Scientist: The target is the ABM domain-containing protein from Kitasatospora phosalacinea.

Target sequence: MINFITTFTLRGDDAEAFEQLFKEHTEFMSAQPGFLGFRMLKSLSKPGSYVNVGVWADGAAHRAAVSTPEFTSHVRAMSPYVEVTADLYTEIASHTPTAD

Starting nanobody, numbered sequentially along the chain: QVQLQESGGGLVQAGGSLRLSCTVSGRSLDDLTLGWFRQAAGKGREFVAAMTFLITLEYHTDSVKGRFTISKDSAKNTMYLQMNSLKPEDTAVYYCAHLRPGGDPPIPEHYGNWGQGTQVTVSS

Computed backbone of the complex, before any changes:
Amino acid sequence: MINFITTFTLRGDDAEAFEQLFKEHTEFMSAQPGFLGFRMLKSLSKPGSYVNVGVWADGAAHRAAVSTPEFTSHVRAMSPYVEVTADLYTEIASHTPTAD
Amino acid sequence: QVQLQESGGGLVQAGGSLRLSCTVSGRSLDDLTLGWFRQAAGKGREFVAAMTFLITLEYHTDSVKGRFTISKDSAKNTMYLQMNSLKPEDTAVYYCAHLRPGGDPPIPEHYGNWGQGTQVTVSS
């Protein structure tokens, strides 16, 4: 499993437009082979700052998805509203506490 | 139609640095995934690094991780490969290429529009 972590920074004030375009993008990404889920996070302290954590089965699945014309089209539609950077991470530790 | 031209190769001492350029014609590099490959004498083309420019996502082979980085100048429609801490085994002809839609960045057969290549020679 790999984590595709993307940082978004609003260029202006139109968070609603960005968030709607991001929703459409996640609908595309969720249909791709090897997609395992995502979390879209808003900063508590920095207005207009977001992080998405997308989980993929492997690097080949992620690379195939981001190489599609559809991926490019969705990211291009968001680019007037946000600056985007991204990186890939392997998980080295995780723990989910149980109530019992 | 995408056309690519490499430049910036040369002779450098081990431990030194060199910056290669790949100038793009026909399309904005910001819409592309471009890769760097290298070919040592008598060997096939080896993946070095690639970038999907819309999201600034870099890919590297393990042997260059931490030493080579991709950057761009959008006004010049040019990708760069910054090569630091060079080793004699980095000696090769370096090529840039355009990843076809749906392609996998490390796979040379998934690329087209290859440049002519630029020689990098690292002396010991």
């Amino acid at each position: 499993m790999i984590n595709f972590i993307t940082t978004f920074t609003l260029r202006g004030d139109d968070a609603e437009a960005f968030e709607q375009l991001f929703k459409e993008h996640t609908e595309f990404m969720s249909a791709q082979p090897g997609f395992l889920g995502f979390r879209m996070l808003k900063s508590l302290s920095k207005p207009g700052s977001y992080v998405n954590v997308g989980v993929w089965a492997d690097g080949a699945a992620h690379r195939a998805a981001v190489s599609t014309p559809e991926f490019t089209s969705h990211v291009r539609a968001m680019s007037p509203y946000v600056e985007v950077t991204a990186d890939l991470y392997t998980e080295i530790a995780s723990h989910t506490p149980t109530a019992d | 139609q995408v056309q690519l031209q490499e430049s910036g190769g040369g002779l450098v001492q081990a431990g030194g640095s060199l910056r290669l350029s790949c100038t793009v014609s026909g399309r904005s590099l910001d819409d592309l995934t471009l890769g760097w490959f290298r070919q040592a004498a008598g060997k096939g083309r080896e993946f070095v690094a690639a970038m999907t420019f819309l999201i600034t996502l870099e890919y590297h082979t393990d042997s260059v991780k931490g030493r080579f980085t991709i950057s761009k100048d959008s006004a010049k429609n040019t990708m760069y490969l910054q090569m630091n801490s060079l080793k004699p085994e980095d000696t090769a002809v370096y090529y840039c290429a355009h990843l076809r839609p749906g392609g996998d960045p490390p796979i040379p057969e998934h690329y087209g529009n290859w440049g002519q290549g630029t020689q990098v020679t690292v002396s010991s």

All the structures and binding outcomes we discuss are computed, not measured.

What does mutating the binder's leucine 54 to phenylalanine do to binding?

Colleague: It weakens predicted binding. This CDR2 position trades a branched aliphatic side chain for a larger aromatic ring. Neither version can be placed reliably on the target, so no contact explains the drop. The starting design remains the baseline.

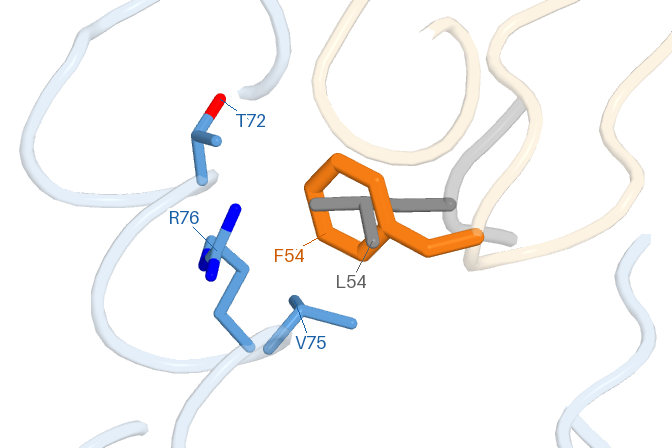
Leucine 54 to phenylalanine, with the old side chain in gray, the new one in orange, and target Thr72, Val75 and Arg76 in blue. In every panel, a dashed line is a polar contact in that particular model; the discussion ignores those that don't recur across predictions.

Scientist: True or false: the variant taking the binder's leucine 57 to phenylalanine binds less tightly than the baseline.

Colleague: True, it is predicted to bind less tightly. This is the same substitution further along CDR2, and again the docking is too uncertain, before and after, to supply a reason. Leu57 stays.

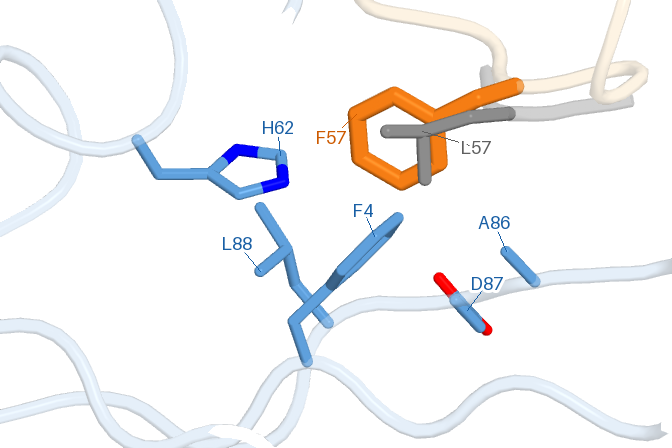
Leucine 57 to phenylalanine, with target Phe4, His62, Ala86, Asp87 and Leu88.

Scientist: Does binding survive mutating the binder's glycine 102 to asparagine?

Colleague: Yes, and it is predicted to improve greatly. The nanobody now takes a well-defined position, with the backbone of Asn102 in CDR3 hydrogen-bonded to the backbone of target Ser67. Glycine has the same backbone groups, so the benefit may be indirect: asparagine is less flexible and could hold the loop in a suitable shape. This variant becomes the baseline.

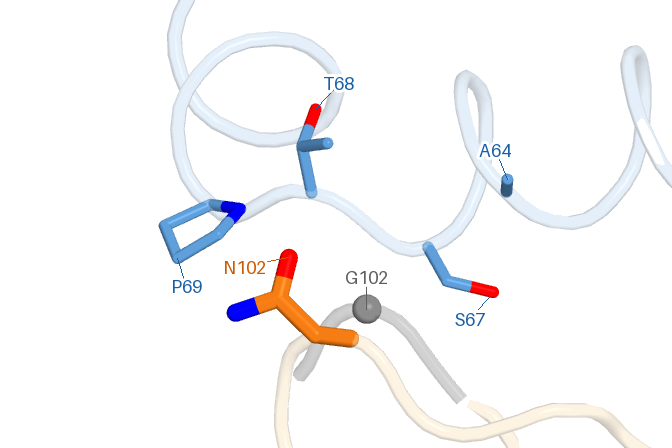
Glycine 102 to asparagine, with target Ala64, Ser67, Thr68 and Pro69.

Scientist: Characterise the effect of mutating the binder's threonine 56 to lysine.

Colleague: Neutral: predicted binding is about the same. Thr56 in CDR2 rests against target Thr85, whereas lysine forms a salt bridge with target Glu83. A close approach between two positive residues, binder Arg27 and target Arg76, also disappears. Those apparent gains may be offset by the lost packing and the cost of immobilising a long, well-hydrated side chain. The baseline keeps threonine.

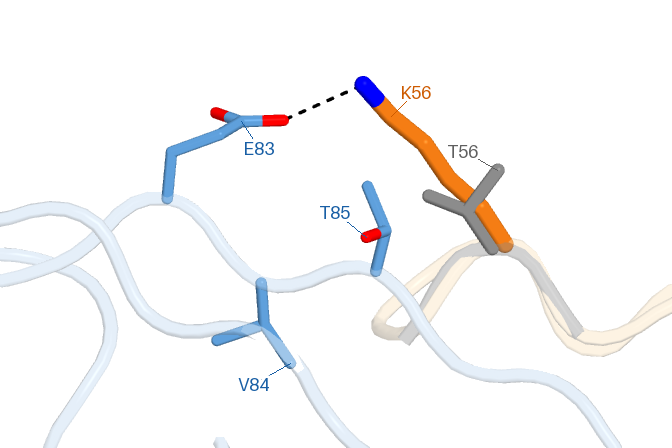
Threonine 56 to lysine, with target Glu83, Val84 and Thr85.

Scientist: Would I regret ordering the variant that takes the binder's leucine 54 to arginine?

Colleague: Probably; predicted binding gets much worse. In the baseline, Leu54 lies against Thr72 and Val75 on a target helix, but with arginine no reliable complex emerges. A long, charged side chain probably suits that small, largely nonpolar patch poorly, so leucine stays.

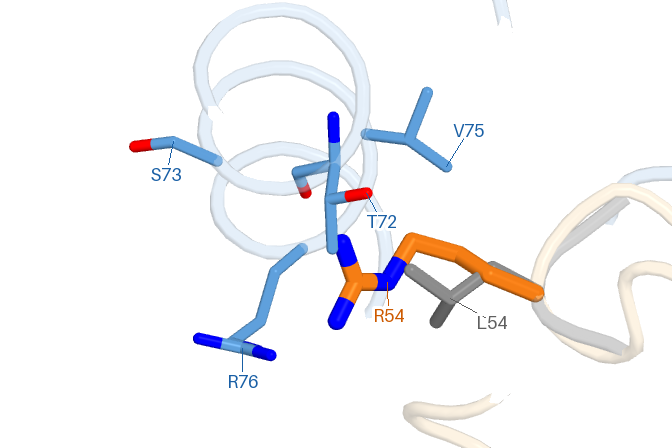
Leucine 54 to arginine, overlaid on the earlier design's pose, with target Thr72, Ser73, Val75 and Arg76.

Scientist: What does mutating the binder's tyrosine 59 to glutamate do to binding?

Colleague: It weakens modelled binding. Tyr59 in CDR2 leans on target Arg63, and although glutamate might in principle pair with arginine, it finds no lasting partner. The hydrogen bonds from binder Asn102 and Gly103 to target Ser67 are lost too. Binder Arg27 no longer crowds target Arg76, but that apparently does not compensate. Tyrosine is retained.

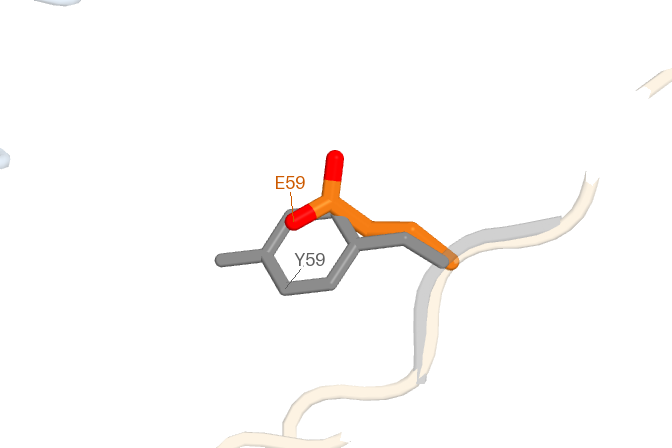
Tyrosine 59 to glutamate, with the old binder overlaid on the new pose and no target residue near enough to draw.

Scientist: True or false: mutating the binder's isoleucine 55 to valine makes it bind less tightly than the baseline.

Colleague: True, and the predicted loss is large. Ile55 in CDR2 nestles among target Phe4, Phe71, Val75, Val84 and Ala86, and shares a backbone hydrogen bond with Ala86. Valine is only one carbon smaller, yet the variant has no dependable binding position. That suggests this hydrophobic pocket needs to be well filled to anchor the loop. Ile55 stays.

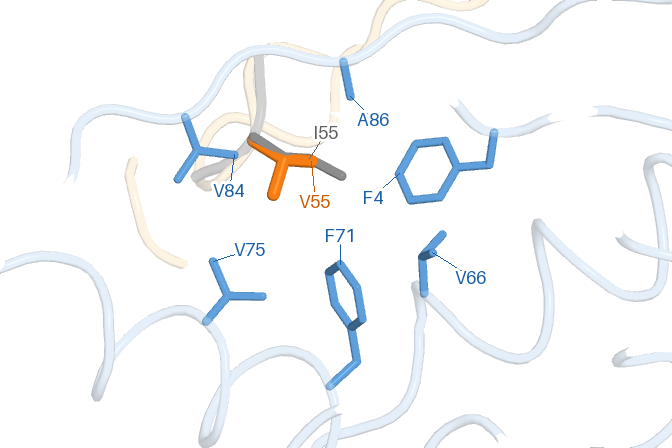
Isoleucine 55 to valine, with target Phe4, Val66, Phe71, Val75, Val84 and Ala86.

Scientist: Does binding stay intact on mutating the binder's tyrosine 59 to phenylalanine?

Colleague: No, it is predicted to weaken sharply. The ring that meets target Arg63 remains and only the hydroxyl goes, yet the docking becomes uncertain. Since glutamate also falls short, the position may need both the ring and its polar tip, although no specific hydroxyl contact accounts for this. The baseline keeps Tyr59.

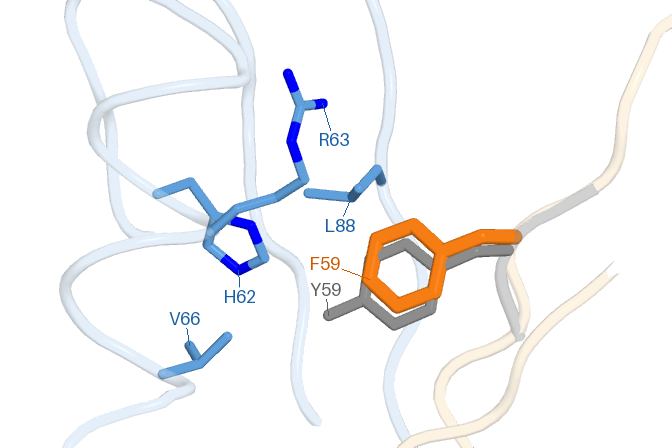
Tyrosine 59 to phenylalanine, with target His62, Arg63, Val66 and Leu88.

Scientist: Characterise the effect of mutating the binder's proline 101 to phenylalanine.

Colleague: Unfavourable: computed binding suffers badly. Pro101 in CDR3 only grazes target Ser67 and Pro69, and with phenylalanine the nanobody cannot be placed convincingly. Such light contacts hardly explain so large a loss. Proline may be shaping the loop, or the aromatic ring may not fit. The mutation is dropped.

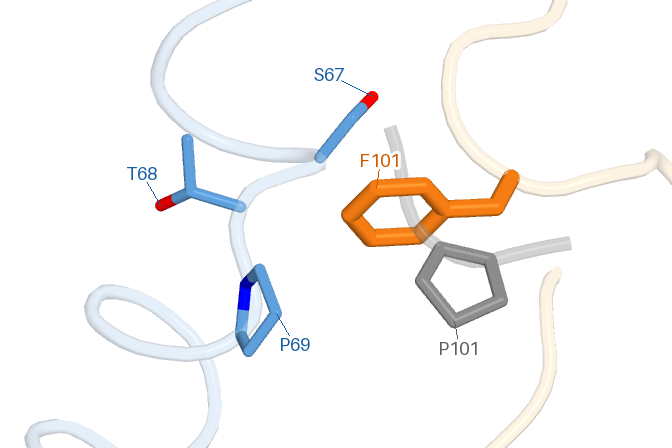
Proline 101 to phenylalanine, with target Ser67, Thr68 and Pro69.

Scientist: Is proline 106 to tyrosine in the binder something I'd regret ordering?

Colleague: No, it improves predicted binding. Pro106 in CDR3 just brushes target Arg63, while tyrosine settles against it. An aromatic ring offers a broad face to arginine's aliphatic stem and flat, charged tip, which plausibly explains the gain. Tyr106 joins Asn102 in the new baseline.

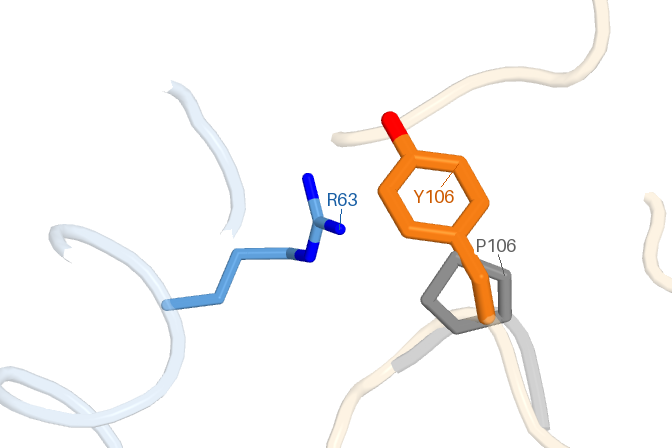
Proline 106 to tyrosine, with target Arg63.

Scientist: On this baseline, what does mutating the binder's leucine 54 to arginine do?

Colleague: It again weakens predicted binding severely. Leu54 now touches target Arg76 as well as Thr72 and Val75, and the arginine variant has no clear binding position. Besides giving up nonpolar packing, it may bring two positive charges together. Leucine stays.

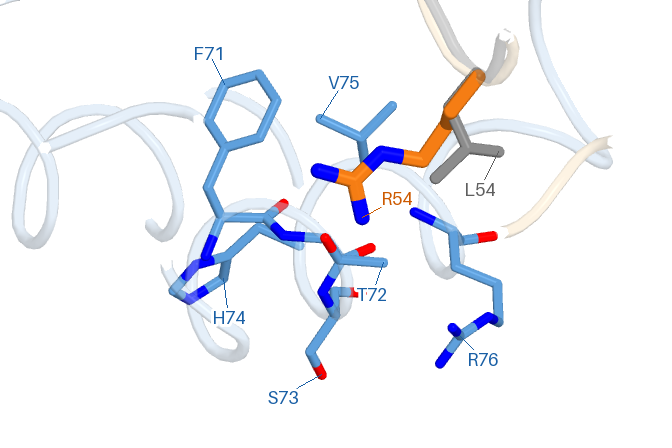
Leucine 54 to arginine, overlaid on the earlier design's pose, with target residues including Thr72, Val75 and Arg76.

Scientist: True or false: the variant taking the binder's leucine 54 to proline binds less tightly than the baseline.

Colleague: True, far less tightly in the predictions. Leucine's contacts with target Thr72, Val75 and Arg76 give way to an uncertain docking. Proline has less reach and restricts the backbone, which could disturb the binder's neighbouring Ile55. Leucine is kept, and since aromatic, charged and cyclic replacements all fare worse, its particular size and shape seem to matter.

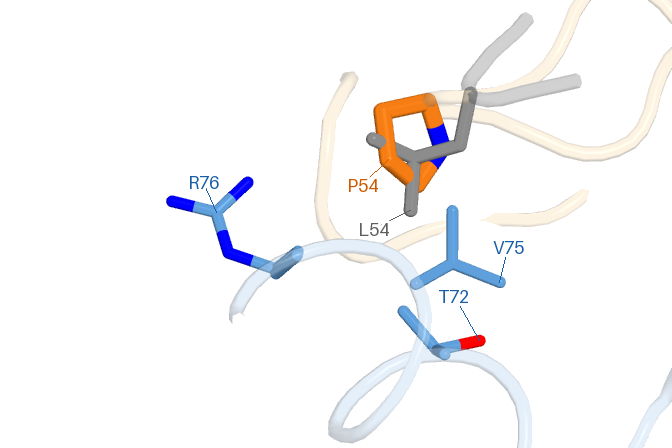
Leucine 54 to proline, with target Thr72, Val75 and Arg76.

Scientist: Does binding survive mutating the binder's aspartate 31 to threonine?

Colleague: No, it is expected to weaken greatly. Asp31 in CDR1 forms a salt bridge with target Arg76. Threonine is polar but uncharged, so it cannot replace that pairing, and the variant lacks a trustworthy placement. The negative charge seems important, and Asp31 remains.

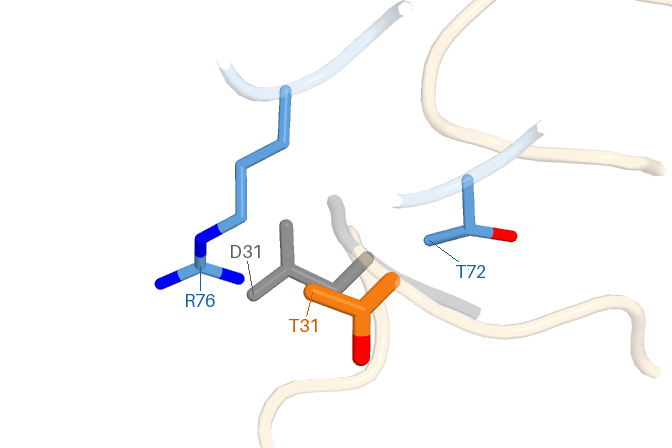
Aspartate 31 to threonine, with target Thr72 and Arg76.

Scientist: Characterise the effect of mutating the binder's threonine 52 to isoleucine.

Colleague: Favourable: modelled binding improves. Thr52 in CDR2 has no consistent contact with the target, whereas isoleucine reaches target Val66. It keeps threonine's branching near the backbone but is longer and nonpolar, a likely better match for valine. Target Arg76 also shifts its packing from binder Leu54 to Asp31, which may contribute. This variant becomes the baseline.

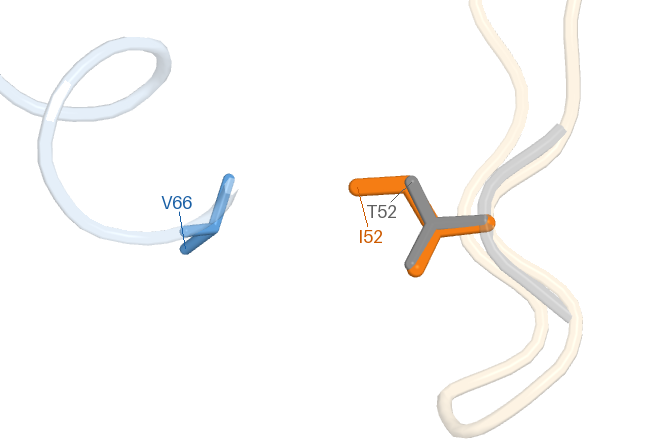
Threonine 52 to isoleucine, with target Val66.

Scientist: Would I regret ordering tyrosine 106 to glutamine in the binder?

Colleague: Probably; computed binding gets much worse. Glutamine still lies against target Arg63, as tyrosine does, so the contact alone does not explain the result. With tyrosine ahead of both proline and glutamine, the likely advantage is its broad aromatic face. Tyr106 is retained.

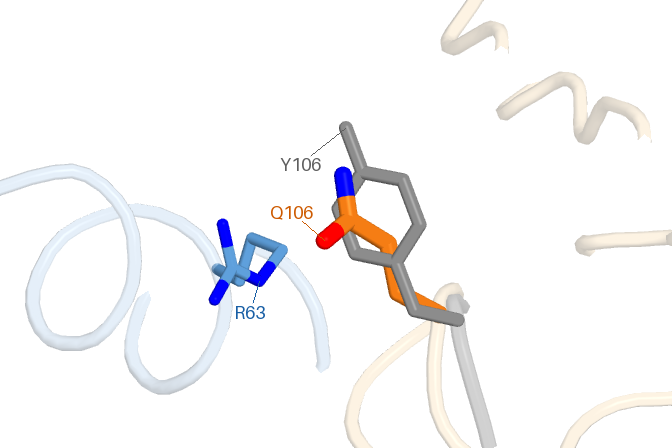
Tyrosine 106 to glutamine, with target Arg63.

Scientist: What does mutating the binder's aspartate 31 to histidine do to binding?

Colleague: It weakens predicted binding sharply. Asp31 both presses against target Arg76 and forms a salt bridge with it, while the histidine variant yields no convincing complex. Like threonine, histidine offers no negative charge, which again points to the ion pair. Aspartate stays.

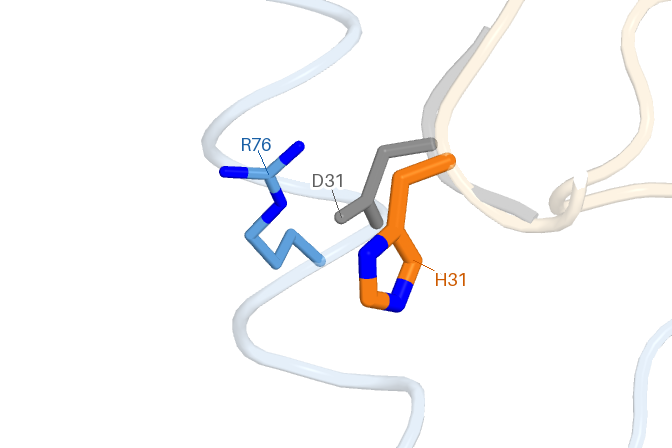
Aspartate 31 to histidine, with target Arg76.

Scientist: Which design comes out best overall?

Colleague: The one combining glycine 102 to asparagine, proline 106 to tyrosine and threonine 52 to isoleucine. It is predicted to bind far better than the starting nanobody, with a confidently modelled interface.

Final sequence: QVQLQESGGGLVQAGGSLRLSCTVSGRSLDDLTLGWFRQAAGKGREFVAAMIFLITLEYHTDSVKGRFTISKDSAKNTMYLQMNSLKPEDTAVYYCAHLRPNGDPYIPEHYGNWGQGTQVTVSS

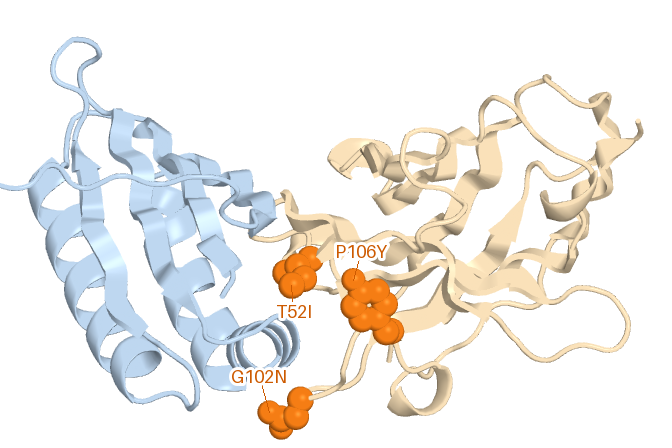
The whole final complex, with the target in pale blue, the binder in pale orange, and the side chains that differ from the start as orange spheres.

Scientist: So what does this target want from a binder?

Colleague: The predictions favour a closely fitted, largely aliphatic CDR2. Binder Ile55 fills the pocket formed by target Phe4, Phe71, Val75, Val84 and Ala86. Around it, binder Ile52 meets target Val66, Leu54 meets target Thr72, and Leu57 lies along target Ala86, Asp87 and Leu88. Binder Thr56 hydrogen-bonds to the backbone of target Val84, though lysine serves about equally well.

They also favour suitable partners for two target arginines. Arg76 pairs with a negative side chain at binder position 31. Arg63 is met by the binder's tyrosines at 59 and 106, along with its Pro105 and a salt bridge from its Asp104. Elsewhere in CDR3, Pro101 rests on target Pro69, while the backbones of Asn102 and Gly103 hydrogen-bond to target Ser67.

In the binder, the predictions argue against shortening Ile55, putting arginine or proline at 54, removing the charge at 31, placing a bulky ring at 101, keeping glycine at 102, or giving up either of those tyrosines. Phenylalanine at 54 or 57 is also disfavoured, though that evidence comes only from the starting design, whose placement is uncertain.